# Shaping a minibinder for urease subunit gamma

A glutamate projects from a helix of urease subunit gamma from Yersinia frederiksenii, placing a negative charge beside a largely nonpolar surface. A 94-residue minibinder covers this site with helices and pairs a short strand with an exposed strand edge of the target. All structures and changes in binding described here are computed, and none is measured.

Target sequence: MQLTPREVEKLMIYTLSDVAFKRKARGLKLNYPEAVSIITVTAMEGARDGKSVEDVMKEASKVLTKDDVMDGVADLIPNVQVEAIFTDGSRLVTVHDPIK

Starting binder: SPILDMLREYAERMRAELEEALKEVQGDPLKKSIVENALAYVDEFFELGDKWEAGPEPDELSEEFKMVLVAMMSAILYYRRYLSGDGTMRMNFN

Co-folded model of the target and the binder:
């Protein structure tokens, strides 16, 4: 089986998010790539779970607070857009100001 | 290893993109540093992959290999952030 470059990148973002979730569970502050990976994976998994676009956006905007990340990380992430696969097709999820 | 071959193909495409970006950011020390850092992690991936092909065949993804992938993806995310005009990270894996 061959993966496309996008599928390879998906593998890497999920791997990064697994590391990031483990660090968060240990109470460590996350850096920028770790925060982005968690937000992204939360949106993709919510869509695969059959949630609405609105519920996915809400959940992805709540998964991290400013206390979960290193100083300045929240300012680097004004928006994350994720093309996610919902039960009825691919949709764009826009998560505005995801770390509050 | 089929997984290693697919990762190498991805990394080659990323190296080519980063090398072109490097030409365009020579006058911007911050962006230059970010691109050079991403290139360094891509090179580290290739070096580690070469070691594994020369040694005993791996039968699963090692912790060391996972951490190299994490470092490479992290550097690529920083690179993309600094290329974004409005700071929006666009994630499309489909």
């Amino acid at each position: 089986m061959q993966l496309t470059p996008r599928e390879v990148e998906k593998l890497m973002i999920y791997t990064l998010s697994d590391v990031a979730f483990k660090r968060k569970a240990r109470g460590l502050k996350l850096n920028y790539p770790e925060a982005v990976s968690i937000i992204t994976v939360t949106a993709m998994e919510g869509a695969r779970d059959g949630k609405s676009v609105e519920d996915v956006m809400k959940e992805a905007s709540k998964v991290l607070t400013k206390d979960d990340v290193m100083d300045g990380v929240a300012d680097l992430i004004p928006n994350v857009q994720v093309e996610a696969i919902f039960t009825d097709g691919s949709r764009l999820v826009t998560v505005h100001d995801p770390i509050k | 290893s089929p997984i290693l071959d697919m990762l190498r193909e991805y990394a080659e495409r990323m190296r080519a993109e980063l090398e072109e970006a490097l030409k365009e950011v020579q006058g911007d020390p911050l962006k230059k540093s970010i691109v050079e850092n991403a290139l360094a992690y891509v090179d580290e991936f290739f070096e580690l992959g070469d070691k594994w092909e020369a040694g005993p065949e791996p039968d699963e993804l090692s912790e060391e290999f996972k951490m190299v992938l994490v470092a490479m993806m992290s550097a690529i995310l920083y690179y993309r952030r600094y290329l974004s005009g409005d700071g929006t990270m666009r994630m499309n894996f489909n």

Substitutions are always in the binder. Each variant is made from the baseline, the best design so far, and compared with it.

## The helical face and its rim

Can p.Tyr10Trp + p.Met72Thr + p.Tyr82Leu + p.Met89Ile out-bind the starting design? No, the prediction is a tie. Binder Trp10 keeps the tyrosine's contacts, including a hydrogen bond to target Glu9. Thr72 settles against target Met12, Leu82 finds no steady partner, and Ile89 trades target Tyr32 for Val36 and Val80 while staying paired by its backbone.

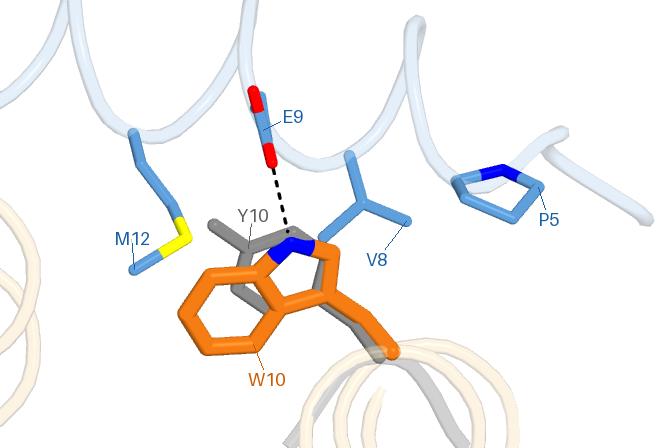
The p.Tyr10Trp substitution beside target Pro5, Val8, Glu9 and Met12, with the old side chain gray, the new one orange and target residues blue. In every panel, a dashed line is a polar contact in that particular model; the discussion ignores those that don't recur across predictions.

True or false: p.Arg80Lys would boost affinity for the target. False; predicted affinity stays level. Both side chains form a salt bridge with target Glu9, suggesting that either positive group serves.

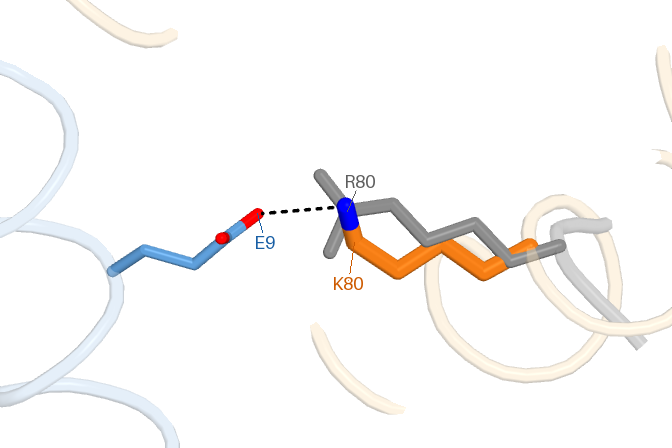
The p.Arg80Lys substitution beside target Glu9.

How would p.Tyr82Phe change engagement with the target? Modelled engagement is unchanged. The phenylalanine reaches target Leu76 where the tyrosine has no steady contact, but this nonpolar touch apparently adds little.

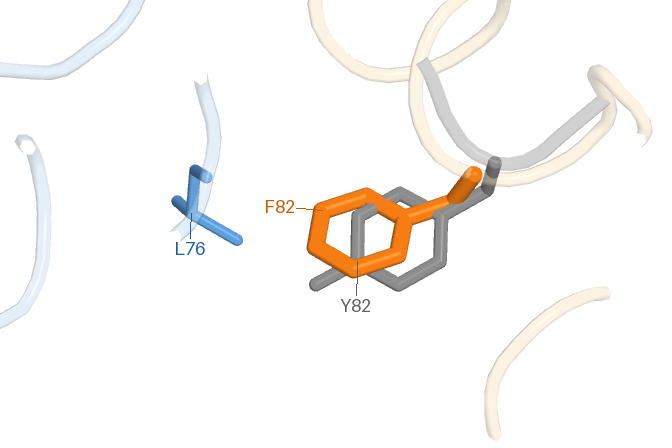
The p.Tyr82Phe substitution beside target Leu76.

## The strand and its flanking loops

True or false: p.Phe93Ile strengthens binding. False; computed binding is essentially the same. The phenylalanine lies in a pocket of target Glu9, Lys10, Ile13, Thr40 and Met44, whereas the isoleucine rests against target Gln81 and Leu92. The contacts do not explain why this move costs nothing.

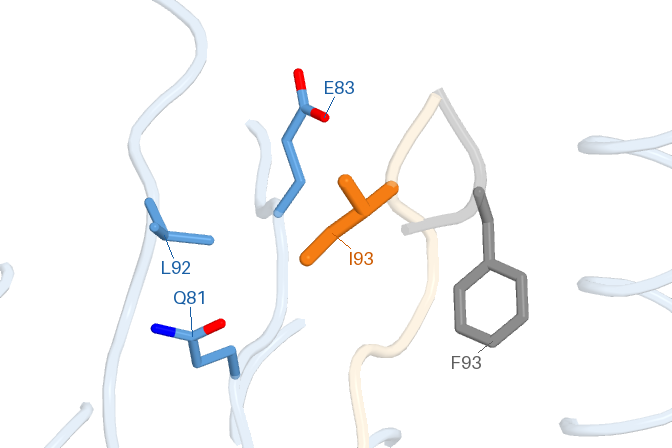
The p.Phe93Ile substitution near target Gln81, Glu83 and Leu92, with the old binder overlaid on the new pose.

Can p.Arg90Leu out-bind the baseline? No, they are predicted to tie. Leucine leans on target Gln81, which the arginine only grazes, but a nonpolar side chain probably gains little from this polar neighbor.

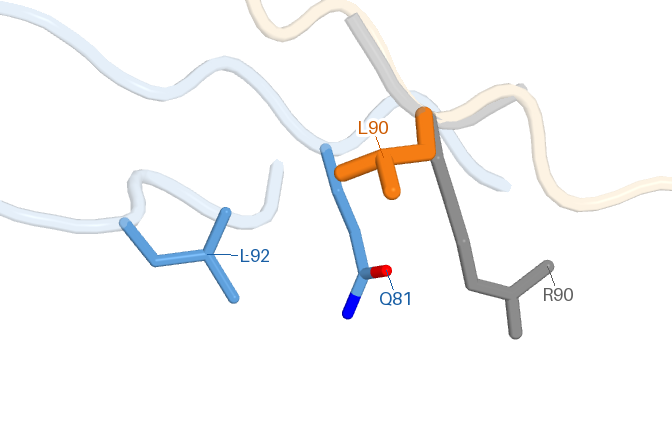
The p.Arg90Leu substitution beside target Gln81 and Leu92.

True or false: p.Val70Phe + p.Tyr78Val + p.Gly87Gln + p.Met89Asn would raise affinity. False; predicted affinity falls steeply. Binder Phe70 shifts from target Thr15 toward Val19 and Glu34, while Val78 loses most of the tyrosine's hold on target Tyr32 and Pro33. Gln87 only skims the surface, and Asn89 hydrogen-bonds to target Tyr32 from a site previously filled by a nonpolar chain. Lost hydrophobic cover may contribute, but no single substitution can be blamed.

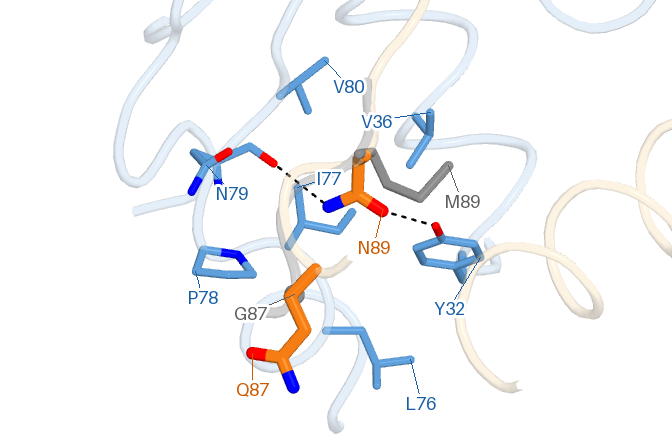
The p.Gly87Gln + p.Met89Asn substitutions near target Tyr32, Pro78, Asn79 and Val80.

How would p.Gly87Leu alter engagement? It weakens in the model. Leucine makes firmer contact with target Pro78 than glycine does, yet neighboring binder Thr88 loses target Gln81. The loop may need glycine's backbone freedom, which would also fit the poor showing of the variant containing Gln87.

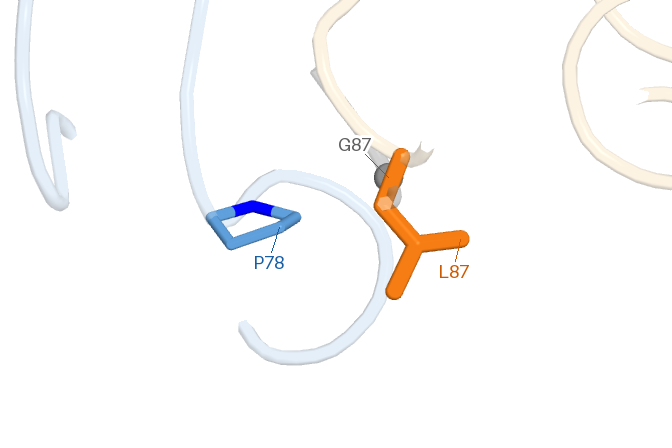
The p.Gly87Leu substitution beside target Pro78.

True or false: p.Phe93Leu strengthens binding. True, predicted binding improves, and this becomes the baseline. Leucine gives up target Thr40 but keeps the rest of the pocket, while binder Asn94 gains hydrogen bonds to target Lys10 and Glu83. Smaller than phenylalanine and branched farther from the backbone than isoleucine, leucine may fit the pocket while letting the tail settle.

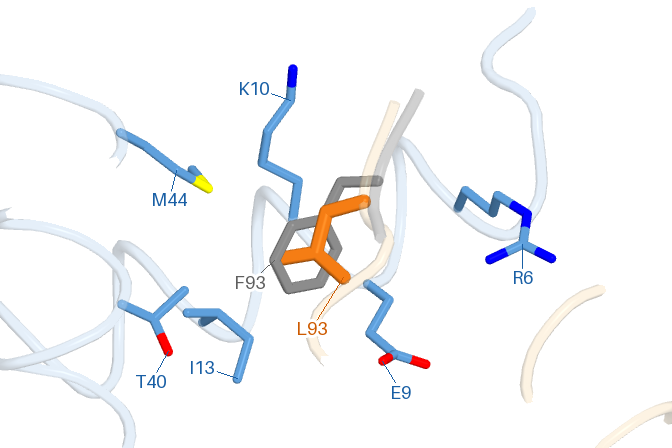
The p.Phe93Leu substitution among target Glu9, Lys10, Ile13, Thr40 and Met44.

Can p.Met89Phe out-bind this baseline? No, the computed result is a tie. The ring exchanges target Tyr32 for Val36, Thr40 and Val80, and backbone bonds to target Asn79 and Gln81 persist. As the earlier isoleucine also suggests, this position seems to accept several nonpolar shapes.

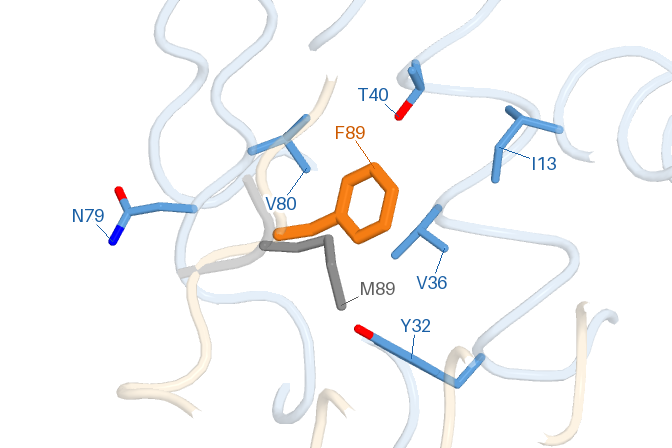
The p.Met89Phe substitution among target Tyr32, Val36, Thr40 and Val80.

## Around the target's first helix

True or false: p.Leu7Ile + p.Arg13Trp + p.Lys66Leu + p.Leu69Tyr would boost affinity. False; expected affinity goes down. Binder positions 7, 13 and 66 let go of target Met12, Pro5 and Thr15, respectively. Tyr69 adds hydrogen bonds to the backbone of target Leu11 and Met12, apparently too little to offset the lost packing.

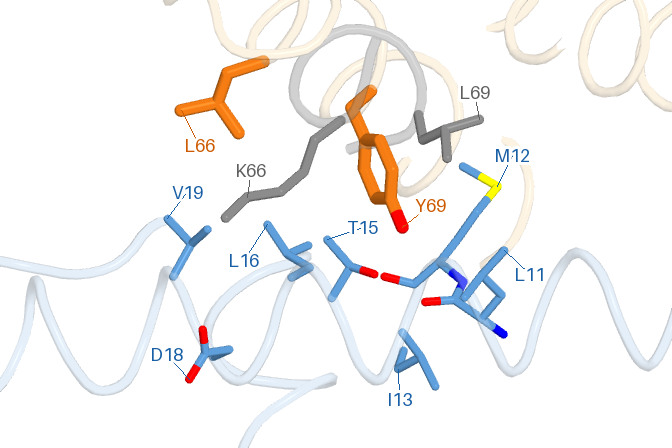
The p.Lys66Leu + p.Leu69Tyr substitutions along target Leu11, Met12, Thr15, Leu16 and Val19.

How would p.Leu7Phe + p.Tyr10Thr + p.Asp86Ile + p.Asn92Trp change engagement? It is predicted to weaken greatly. Binder Phe7 adds target Val8, but the short Thr10 loses target Pro5 and Glu9, and Ile86 has no steady partner. Trp92, replacing a scarcely engaged asparagine, enters the pocket used by binder Leu93. Competition for that space is one possible cause among these simultaneous changes.

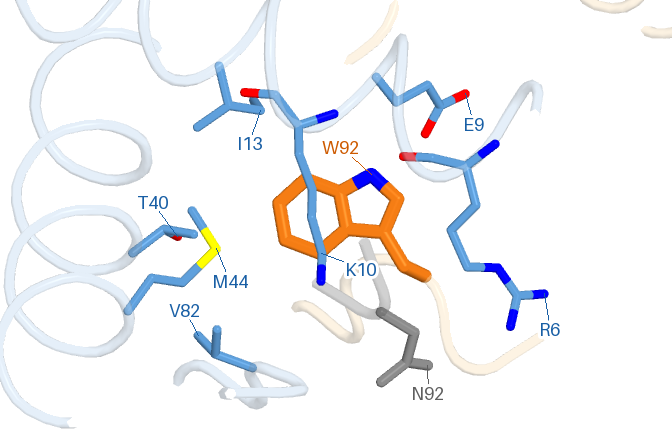
The p.Asn92Trp substitution among target Arg6, Glu9, Lys10, Ile13, Thr40 and Met44.

True or false: p.Met73His tightens binding. True, modelled binding improves, and His73 joins Leu93 in the baseline. Histidine keeps the methionine's contacts with target Glu9, Met12 and Ile13 and adds Leu16. Elsewhere, binder Tyr41 gains a hydrogen bond to target Asn31, and binder Met6 moves onto target Pro5 and Val8. The benefit may therefore come from a resettling of the helices as much as from the ring itself.

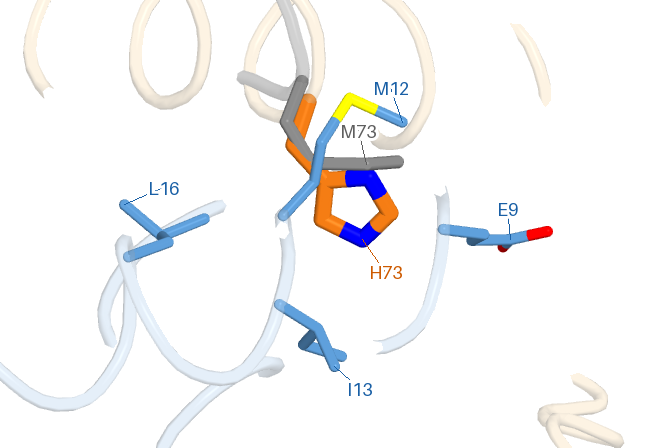
The p.Met73His substitution beside target Glu9, Met12, Ile13 and Leu16.

Can p.Tyr10Arg + p.His73Met + p.Met91Leu + p.Leu93Phe out-bind the baseline? Yes, by a slight predicted margin. All four are carried forward, returning positions 73 and 93 to their starting residues. Binder Arg10 forms a salt bridge with target Glu9, where Tyr10 by now has no steady contact. Met73 loses target Glu9, and Phe93 touches the same residues as the leucine it replaces. Leu91 drops target Val82 but retains Thr40 and the strand pairing. This comparison alone cannot divide the credit.

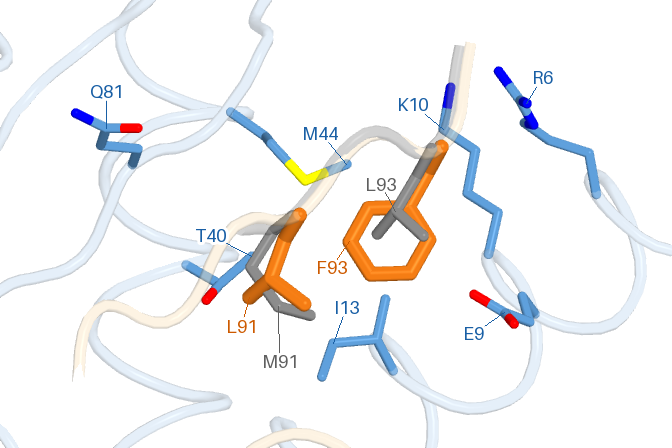
The p.Met91Leu + p.Leu93Phe substitutions near target Lys10, Ile13, Thr40, Met44 and Gln81.

True or false: p.Arg10Lys would increase affinity. False; computed affinity holds steady. Lysine only brushes target Glu9, while binder Asn94 regains a hydrogen bond to target Lys10. The arginine's salt bridge appears dispensable.

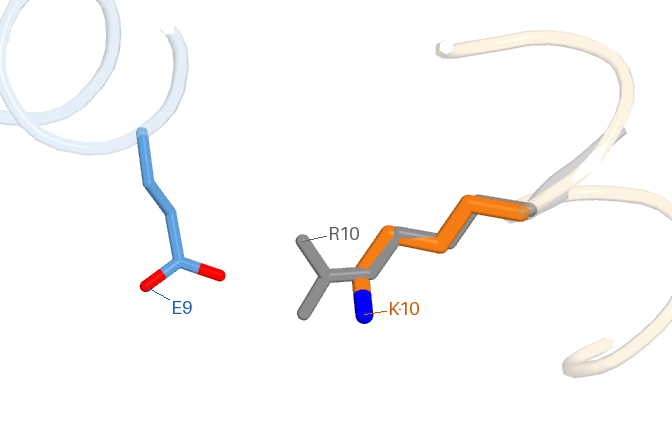
The p.Arg10Lys substitution beside target Glu9.

## The edges of the interface

How would p.Met6Phe + p.Leu69Tyr + p.Thr88Tyr + p.Asn94Ile affect engagement? Predicted engagement weakens. Binder Phe6 trades target Val8 for Met1, Tyr69 adds target Thr15, and Tyr88 trades target Gln81 for Pro78. Ile94 abandons hydrogen bonds with target Arg6 and Glu83 to enter the pocket, and binder Met89 loses its backbone bond to target Asn79. A disturbed strand and tail plausibly matter, though no substitution is isolated.

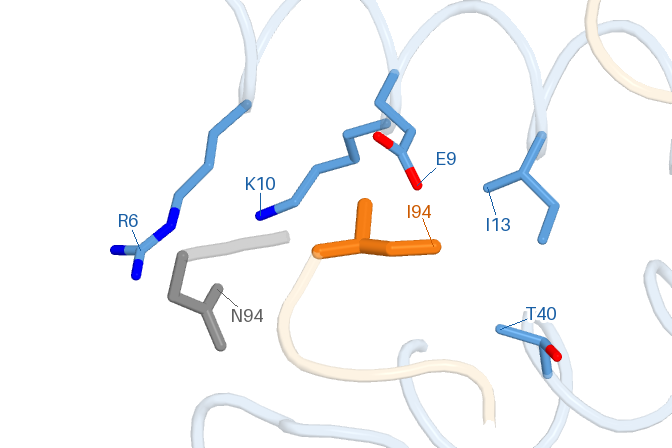
The p.Asn94Ile substitution near target Arg6, Glu9, Lys10 and Ile13, with the old binder overlaid on the new pose.

True or false: p.Thr88Ser strengthens binding. False; modelled binding is about the same. Threonine rests against target Asn79 and Gln81, whereas serine hydrogen-bonds to Asn79. Binder Met89 loses its backbone bond to that same residue, so gain and loss may cancel.

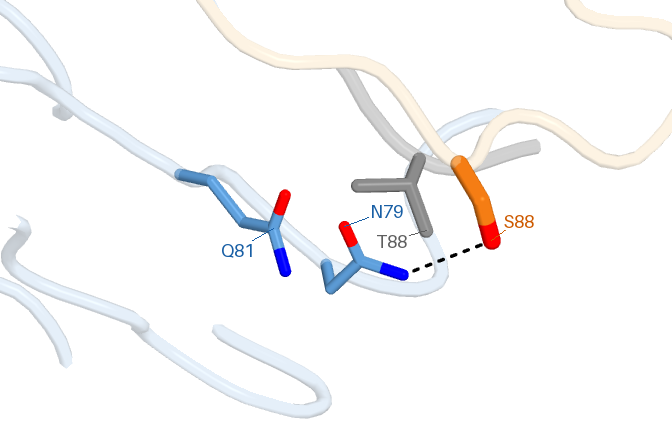
The p.Thr88Ser substitution beside target Asn79 and Gln81.

Can p.Arg10Tyr out-bind the baseline? No, it is predicted to tie, even though tyrosine loses the salt bridge to target Glu9 and finds no steady contact. This variant differs from the start only by p.Met91Leu, which points to that substitution as the main source of the baseline's advantage. The contacts do not reveal why leucine helps.

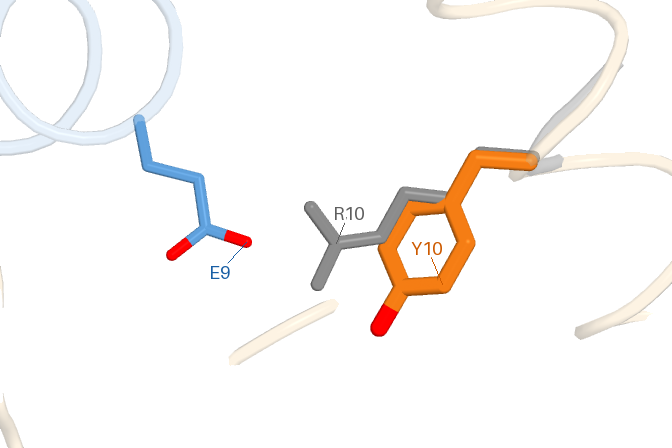
The p.Arg10Tyr substitution beside target Glu9.

## The whole interface

The best design overall is the starting binder with p.Tyr10Arg + p.Met91Leu. It is predicted to bind far better than the start, and its interface is modelled with confidence.

Final binder: SPILDMLRERAERMRAELEEALKEVQGDPLKKSIVENALAYVDEFFELGDKWEAGPEPDELSEEFKMVLVAMMSAILYYRRYLSGDGTMRLNFN

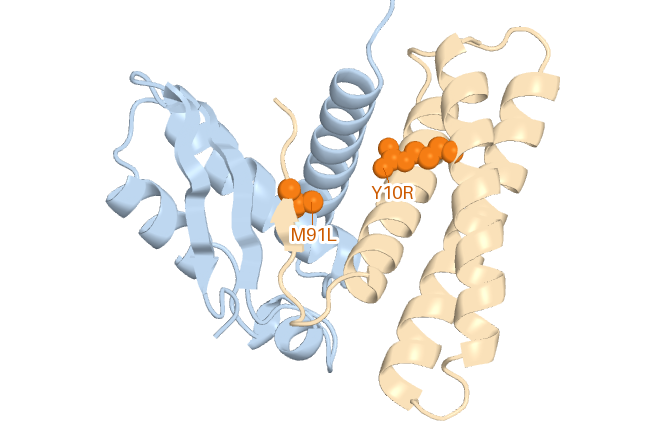
The final complex, with the target pale blue, the binder pale orange and the side chains that differ from the start as orange spheres.

The predictions favor a binder strand whose positions 89 and 91 pair with the backbone of target Asn79, Gln81 and Glu83. They favor nonpolar side chains at both, with latitude at 89 and leucine at 91. Binder position 93 can fill the pocket by target Ile13 and Met44 with phenylalanine or leucine, the latter preferred when compared alone.

On the helical face, the favored designs cover target Met12, Ile13 and Leu16 with nonpolar residues at binder positions 7, 69 and 70 and methionine or histidine at 73, where histidine leads in the direct comparison. They retain binder Leu77, Tyr78 and Arg81 around target Tyr32 and Pro33. Arginine or lysine at binder position 80 meets target Glu9, and a further positive charge at position 10 is optional.

The predictions argue for keeping binder Gly87. More tentatively, because the evidence comes from combined substitutions, they argue against shrinking Tyr78, making position 89 polar, placing tyrosine at 69, or replacing the tail's Asn92 and Asn94 with hydrophobic residues that can compete for the pocket.